A single phenylalanine stood out among the serines and threonines of the site, a patch of strands and loops on a nucleoside phosphorylase domain-containing protein from Gammaproteobacteria. The binder was a 67-residue minibinder.

Target sequence: MNILTQAVAIVKKILIYIAMQSEAQPIIDELNFEETSILNPALPMKTYTGVSSKHSYFLVTGGKSSMYGVDNVGTEPAAVGLQAALQFFDADLVINAGTAGGWQSKGAQIADVYLGKSPVRYHDHRIPIPTFEAYGKGSYPCIETAELAQLLNLKRGYISTSNSLDFNTDCSRLMEENKADCKEMEAAALAWICHLYAKPFLPIKAITDFVDHEHPTAEQFQENLAKTCLALKDAFVKILNNL

Starting binder: SRAERAFAEEARRLRRKYRDVEIAIIARKGDSVIAYVRARDEDGRVVLIRLAYDEKTDRLRVRRLKR

The two are predicted to dock like this:
Amino acid sequence: MNILTQAVAIVKKILIYIAMQSEAQPIIDELNFEETSILNPALPMKTYTGVSSKHSYFLVTGGKSSMYGVDNVGTEPAAVGLQAALQFFDADLVINAGTAGGWQSKGAQIADVYLGKSPVRYHDHRIPIPTFEAYGKGSYPCIETAELAQLLNLKRGYISTSNSLDFNTDCSRLMEENKADCKEMEAAALAWICHLYAKPFLPIKAITDFVDHEHPTAEQFQENLAKTCLALKDAFVKILNNL
Amino acid sequence: SRAERAFAEEARRLRRKYRDVEIAIIARKGDSVIAYVRARDEDGRVVLIRLAYDEKTDRLRVRRLKR
């Protein structure tokens, strides 16, 4: 699907999923989104609404775990949150925004912003049974991003999803097979839900850490989170202006 | 519902002043139902309006949003 000339060029209703509050807050503040309550109160997700001259927005975060006191990251909250949001907001486009690991050897720099290339895949869903292997890896579509990326001078890359921040040798092999440029924790599940509902999907990821760096990923993430979230917000606003 | 009727009545009033009045989104916030309205003024400029219907008091508040 090409956003410049397709029916998606009539994008009015944009659903946004962002796992962590720190990733979302700069965008919420910049666009003056208002916190609302529309989802089942049993769900931990926070929701926000807003409007512009061109679009209506519904933004969903993973919320905070009451049990563990941290943001709900990973594929289960993402799938549940998006599924629930789609029951109340008939989106023309679903955007996933957030942070990711990148490969310094492939030219990534901290705070670089990537638009996803189709498809989005997993690197931790290994089912070594011939009839299940493709299902485990997944291959879920997102919109064509080449023209948008060139227009805005943003990078493009393949996104690979895992529920774990760290990874083993088998995960590394899959990330190489997937030609991964971004390693993160939600996009494949969101792409799967979008595929089920026939919703166009656009993943946007900003680099907080290097997968191929000697220092631990968690340290890099903590050091770079704030500046990367600001870079994500700046790119996000430019993207919305060209949708 | 009472909120839907209040929004419909206010949309009718807004159509006396504005063109292309549409309810862009409806959401809940506490004891209120809110609606965001998109319209155009006489110069064709987009106007954004927030409606808030308080379900406890049955009062509707109307606020024009900044551009």
């Amino acid at each position: 699907m090409n956003i410049l000339t397709q029916a998606v060029a009539i994008v009015k209703k944009i659903l946004i999923y962002i796992a962590m509050q720190s990733e979302a807050q700069p965008i919420i503040d910049e666009l003056n989104f208002e916190e609302t309550s529309i989802l089942n109160p049993a769900l931990p997700m926070k929701t926000y609404t807003g409007v512009s001259s061109k679009h209506s927005y519904f933004l969903v975060t993973g919320g905070k775990s009451s049990m563990y006191g941290v943001d709900n990251v990973g594929t289960e909250p993402a799938a549940v949150g998006l599924q629930a949001a789609l029951q109340f907001f008939d989106a023309d486009l679903v955007i996933n925004a957030g942070t990711a690991g990148g490969w310094q050897s492939k030219g990534a720099q901290i705070a670089d912003v990537y638009l996803g290339k189709s498809p989005v895949r997993y690197h931790d869903h290994r089912i070594p049974i011939p009839t299940f292997e493709a299902y485990g890896k997944g291959s879920y579509p997102c919109i064509e991003t080449a023209e948008l990326a060139q227009l805005l001078n943003l990078k493009r890359g393949y996104i690979s999803t895992s529920n774990s921040l760290d990874f083993n040798t088998d995960c590394s092999r899959l990330m190489e097979e997937n030609k991964a440029d971004c390693k993160e924790m939600e996009a494949a599940a969101l792409a799967w839900i979008c595929h089920l509902y026939a919703k166009p999907f656009l993943p946007i990821k900003a680099i907080t850490d290097f997968v191929d760096h000697e220092h631990p990923t968690a340290e890099q993430f903590q050091e770079n989170l704030a500046k990367t979230c600001l870079a994500l917000k700046d790119a996000f606003v430019k993207i919305l202006n060209n949708l | 519902s009472r909120a839907e009727r209040a929004f419909a009545e206010e949309a009718r009033r807004l159509r006396r002043k504005y063109r292309d009045v549409e309810i862009a989104i409806i959401a809940r916030k506490g004891d209120s139902v809110i609606a965001y309205v998109r319209a155009r003024d006489e110069d064709g400029r987009v106007v954004l309006i927030r409606l808030a219907y308080d379900e406890k008091t049955d009062r509707l508040r109307v606020r024009r949003l900044k551009r």

All structures and outcomes here were computed, and none was measured by experiment. Each design was made from the current lead, the best binder up to that point.

## Design 1: R38Q

The first swap, R38Q, replaced an arginine on the binder's second strand that hydrogen-bonded to target S56 and the backbone of S52, S53 and H55. Taken alone, it was predicted to bind far less tightly than the start. The variant could not be placed reliably on the target. Glutamine probably lacked the reach and the hydrogen-bond donors to span that loop.

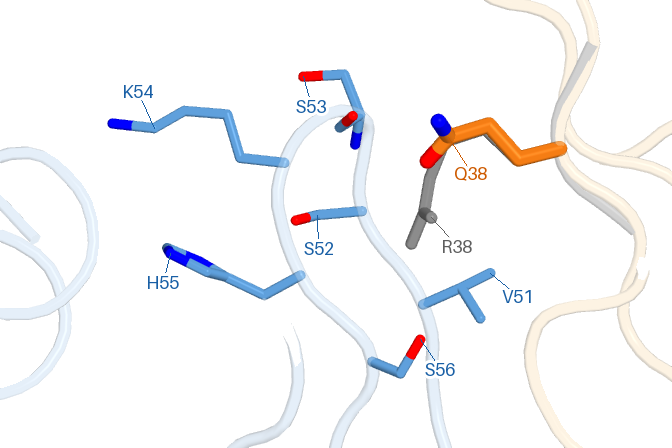
R38Q laid onto the earlier pose by target V51 through S56, with the old side chain gray, the new one orange and target residues blue. Dashes in these pictures mark polar contacts in a single prediction; the description keeps to bonds found in a majority of the models.

## Design 2: I25T

I25T changed a first-strand isoleucine that rested against target T49 and F89. Predicted affinity sank below that of the current lead. Threonine only grazed target T49 and S56, and was presumably too small and polar to cover the phenylalanine.

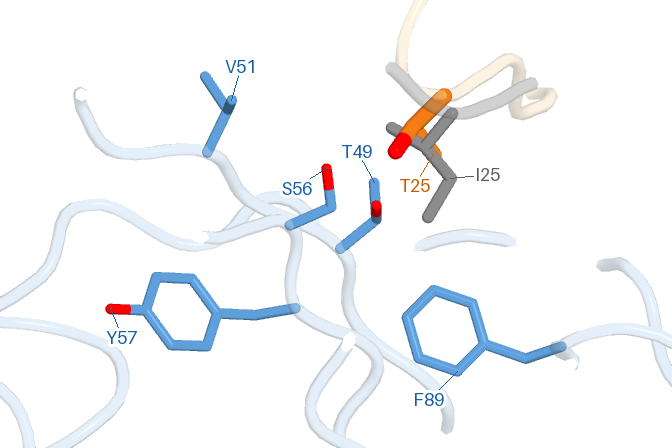
I25T with target T49, V51, S56 and F89.

## Design 3: I26V, R38L, L65E

R38L removed the loop-binding arginine, while I26V on the first strand and L65E in a loop changed residues that brushed target I38 and V51, respectively. Predicted affinity went down sharply. No dependable pose emerged. Leucine's side chain cannot hydrogen-bond, which made R38L a likely culprit, though it was not tested alone.

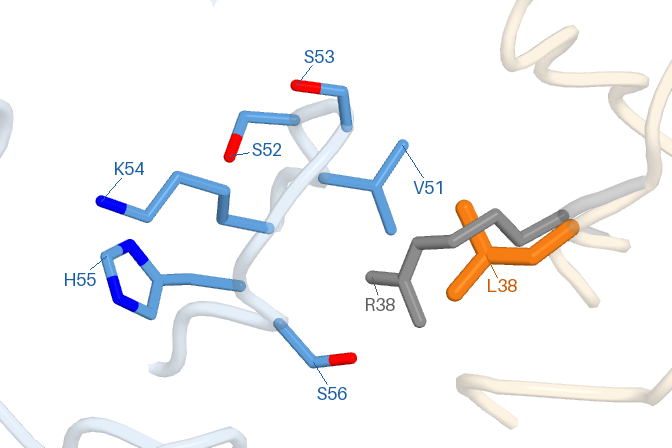
R38L laid onto the earlier pose beside target V51 through S56.

## Design 4: F7H

F7H altered a residue on the binder's first helix that had no lasting contact with the target. The modelled interface was more stable, and this became the current lead. Histidine made no steady contact either, although binder A27 now packed against target T49. Nothing at position 7 itself explained the gain.

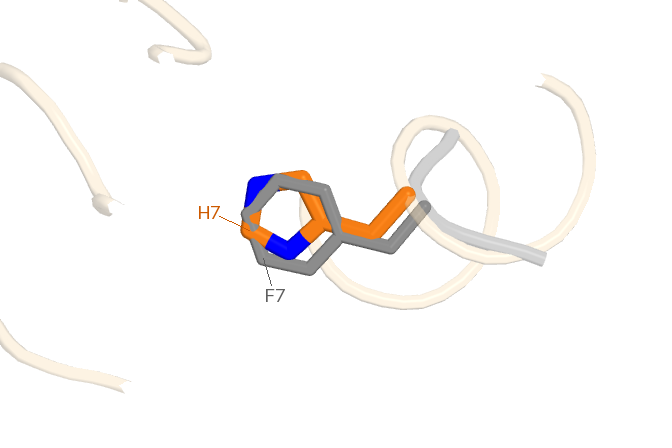
F7H, with no target residue near enough to draw.

## Design 5: I34L

I34L reshaped a second-strand side chain that lightly touched target E34. In this binder, the swap reduced predicted binding. Leucine kept that light touch, but binder A27 lost its packing against target I38, and binder R28 lost a backbone hydrogen bond to target S37. The different branching may have nudged the neighbouring strand.

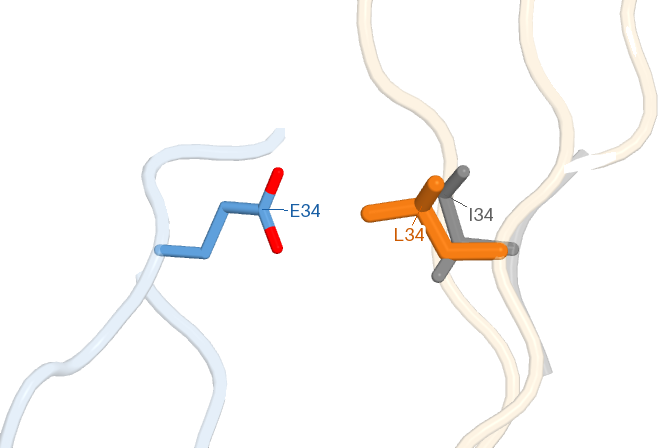
Binder swap I34L next to target E34.

## Design 6: I25L

I25L returned to the isoleucine lying against target T49 and F89. Computed binding came out stronger than for the current lead, and the swap was kept alongside F7H. Leucine held both contacts and added target V51, although binder K29 stopped packing against target E34. Its shape apparently fitted this hydrophobic patch better.

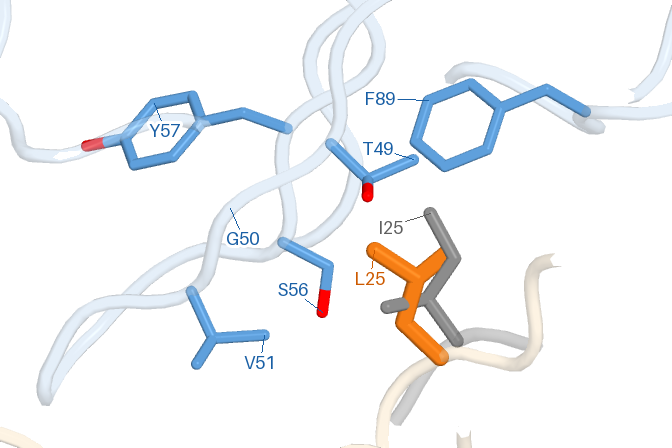
I25L among target T49, V51 and F89.

## Design 7: A39M

A39M enlarged a second-strand alanine with no steady target contact. On its own, the swap was expected to tighten binding, and it was carried forward. Methionine did not engage the target either, so the contacts left the improvement unexplained.

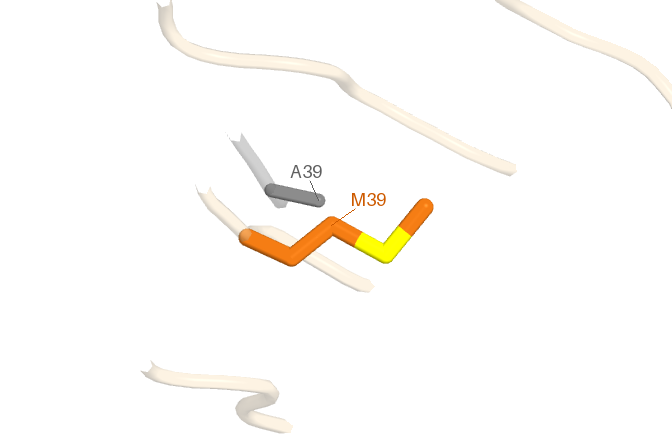
A39M, with no target residue close enough to show.

## Design 8: R67Y

R67Y replaced the binder's last residue, which skimmed target S53. Modelled affinity fell far below the current lead's. Tyrosine actually packed against S53, so closer contact was no guarantee of improvement. A bulky ring may have suited this polar loop poorly.

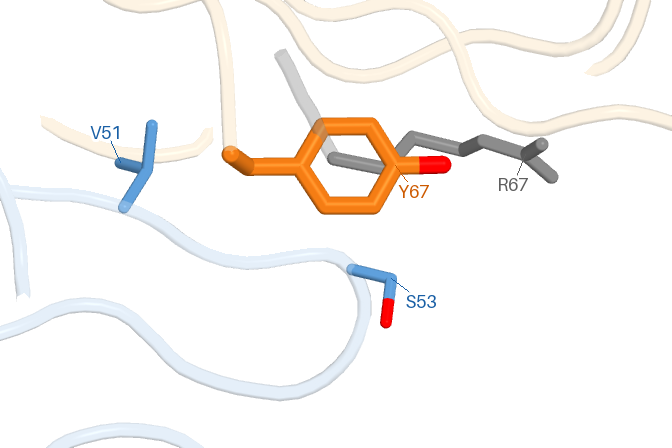
R67Y near target V51 and S53.

## Design 9: A27G, Y36K, M39A

A27G removed a first-strand methyl nestled against target T36, I38 and T49. Y36K replaced a second-strand tyrosine that hydrogen-bonded to target E34 and T49 and lay against both and V51, while M39A undid the earlier swap away from the interface. Predicted affinity went down.

Glycine only brushed target T36 and S37. Lysine formed a salt bridge with E34, hydrogen-bonded to T49 and touched V51. Binder K29 and I34 gained packing, but binder A24, L25 and R38 lost contacts with target S56, V51 and S53, respectively. Any of the three swaps could have contributed.

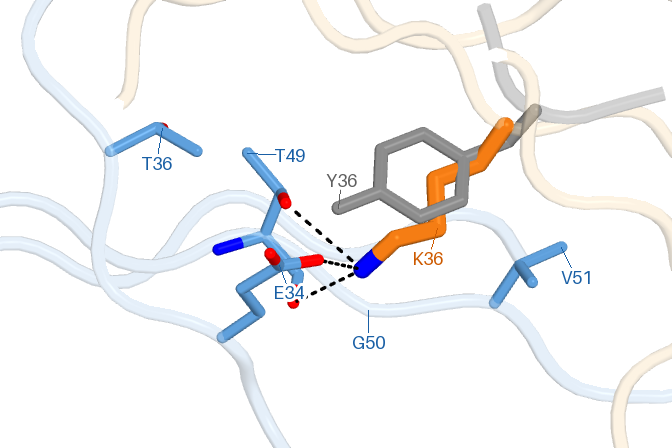
Y36K with target E34, T49 and V51.

## Design 10: A24H

A24H enlarged a first-strand alanine whose backbone hydrogen-bonded to target S56. The computed interface was much less stable. Histidine packed against S56 and hydrogen-bonded to it, but the original backbone bond was gone. Packing shifted elsewhere, with gains for binder K29 and R38, losses for L25 and A27, and both for Y36. The larger side chain probably unseated the strand.

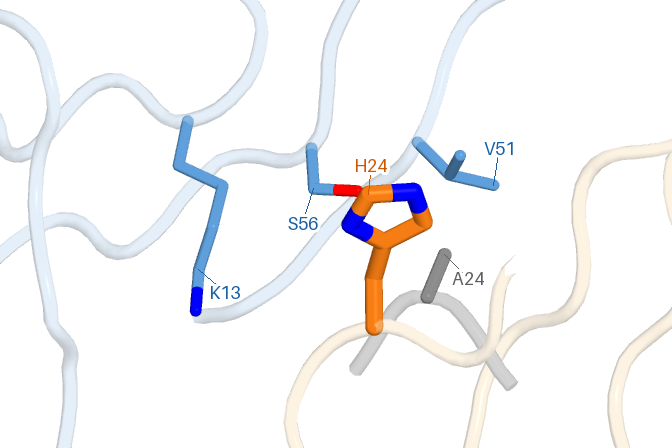
A24H with target K13, V51 and S56.

## Design 11: Y36R

Y36R replaced just the tyrosine spanning target E34, T49 and V51. In this binder, it greatly reduced predicted binding. The pose was too uncertain to read contacts from. A positive charge near E34 was apparently no substitute for a flat ring tipped with a hydroxyl.

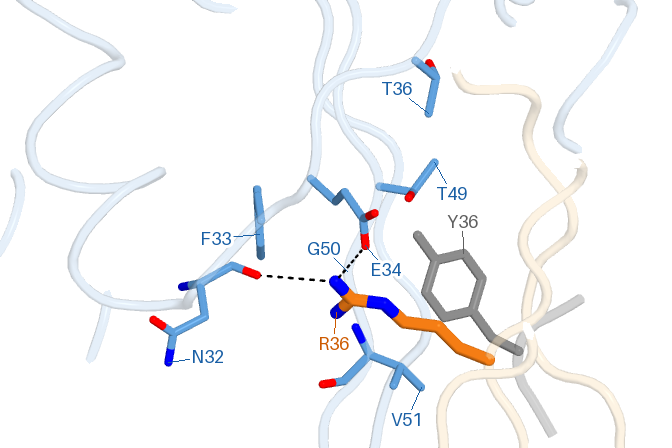
Y36R with target E34, T36, T49 and V51.

## Design 12: A24I

A24I put a branched, nonpolar side chain on the residue whose backbone bonded to target S56. Modelled binding came out far weaker than for the current lead. Isoleucine reached target V51, but the S56 bond disappeared. So did binder K29's salt bridge to target E34 and binder R38's bonds to target S52 and S53. As with histidine, there seemed to be too little room.

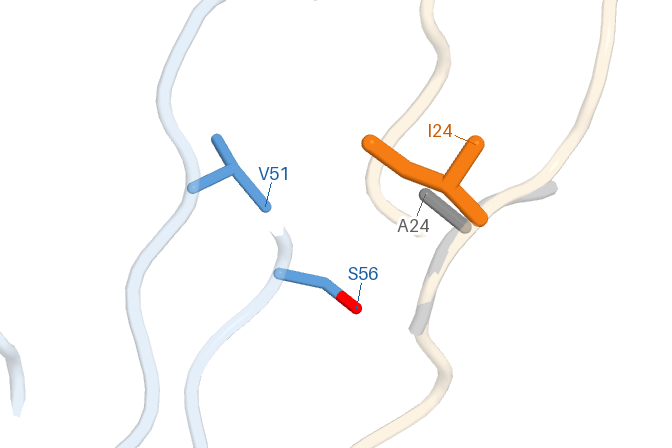
A24I beside target V51 and S56.

## Design 13: K29R, Y36F, L48H

K29R changed the first-strand lysine paired with target E34, Y36F removed the hydroxyl that bonded to target E34 and T49, and L48H replaced a third-strand leucine lying on target V51 and S52. Together they were predicted to bind far less tightly. No trustworthy pose was found. Lost hydrogen bonds or poorer cover for V51 could have been responsible, but the swaps were not separated.

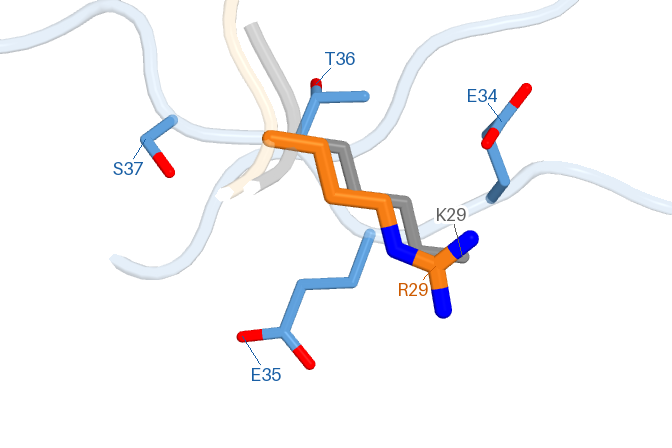
K29R laid onto the earlier pose near target E34 through S37.

## Design 14: R16K, R59E, R67N

R16K on the first helix and R59E on the fourth strand changed arginines without steady target contacts, and R67N changed the one skimming target S53. Predicted affinity rose above the current lead's, and all three were kept. Asparagine still only grazed S53 and the other two stayed off the interface, so the contacts revealed neither why it improved nor which swap mattered.

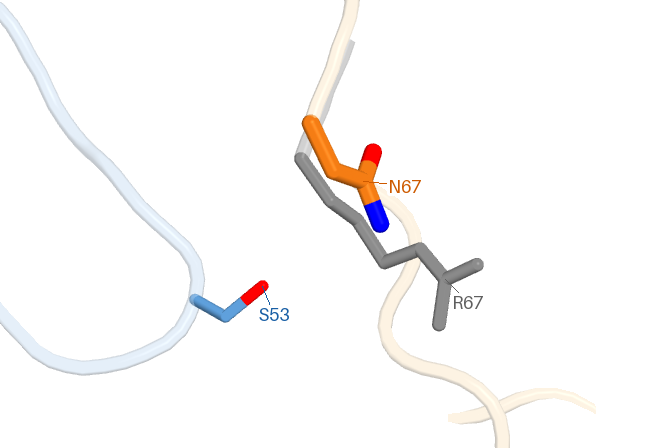
R67N beside target S53.

## Design 15: L48K

L48K put a charge in place of the leucine covering target V51 and S52. Predicted affinity dropped steeply. The binder had no reliable placement, which suggested that the valine needed a nonpolar partner here, in keeping with the design containing L48H.

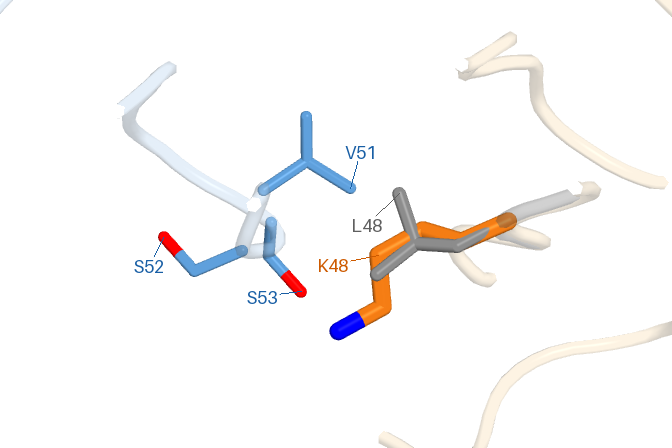
L48K laid onto the earlier pose by target V51, S52 and S53.

## Design 16: L25I, I26P, R28K

On the first strand, L25I reverted the leucine touching target T49, V51 and F89, I26P changed a residue now without steady contact, and R28K changed one that paired backbone to backbone with target S37. The modelled interface was far less stable. No convincing pose remained. Proline lacks an amide hydrogen and may have distorted the strand, although isoleucine at 25 had already fared worse than leucine.

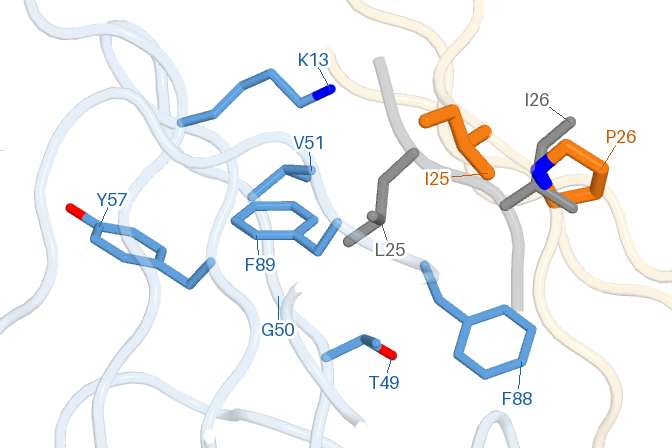
L25I and I26P laid onto the earlier pose near target T49, V51 and F89.

## What the predictions favored

The best binder was design 14, carrying F7H, R16K, I25L, A39M, R59E and R67N. It was predicted to bind far better than the start, with a confidently modelled interface.

Final binder: SRAERAHAEEARRLRKKYRDVEIALIARKGDSVIAYVRMRDEDGRVVLIRLAYDEKTDELRVRRLKN

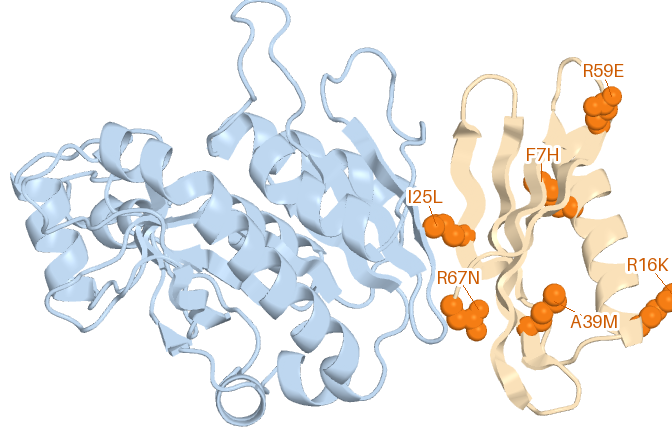
The final complex, with the target pale blue, the binder pale orange and side chains that differ from the start as orange spheres.

The predictions favored a nonpolar centre. Leucine at binder position 25 covered target T49, V51 and F89, leucine at 48 lay on V51 and S52, and tyrosine at 36 combined packing with hydrogen bonds to E34 and T49. Binder A27 fitted against target T36, I38 and T49, and binder V46 against S53, though neither was tested alone.

Polar contacts surrounded that centre. The models preferred arginine at binder position 38 to grip the target loop leading into S56, and a small alanine at 24, whose backbone bonded to S56. Binder R28 paired with the backbone of target S37, binder K29 and R50 formed salt bridges with target E34, and binder E22 formed one with target K12.

The predictions argued against bulk at 24, threonine at 25, leucine at 34, arginine at 36, lysine at 48, tyrosine at 67, shortening R38, and probably proline in the first strand. They favored keeping the binding face largely intact, refining its hydrophobic fit at 25, and seeking further gains at positions with little or no target contact.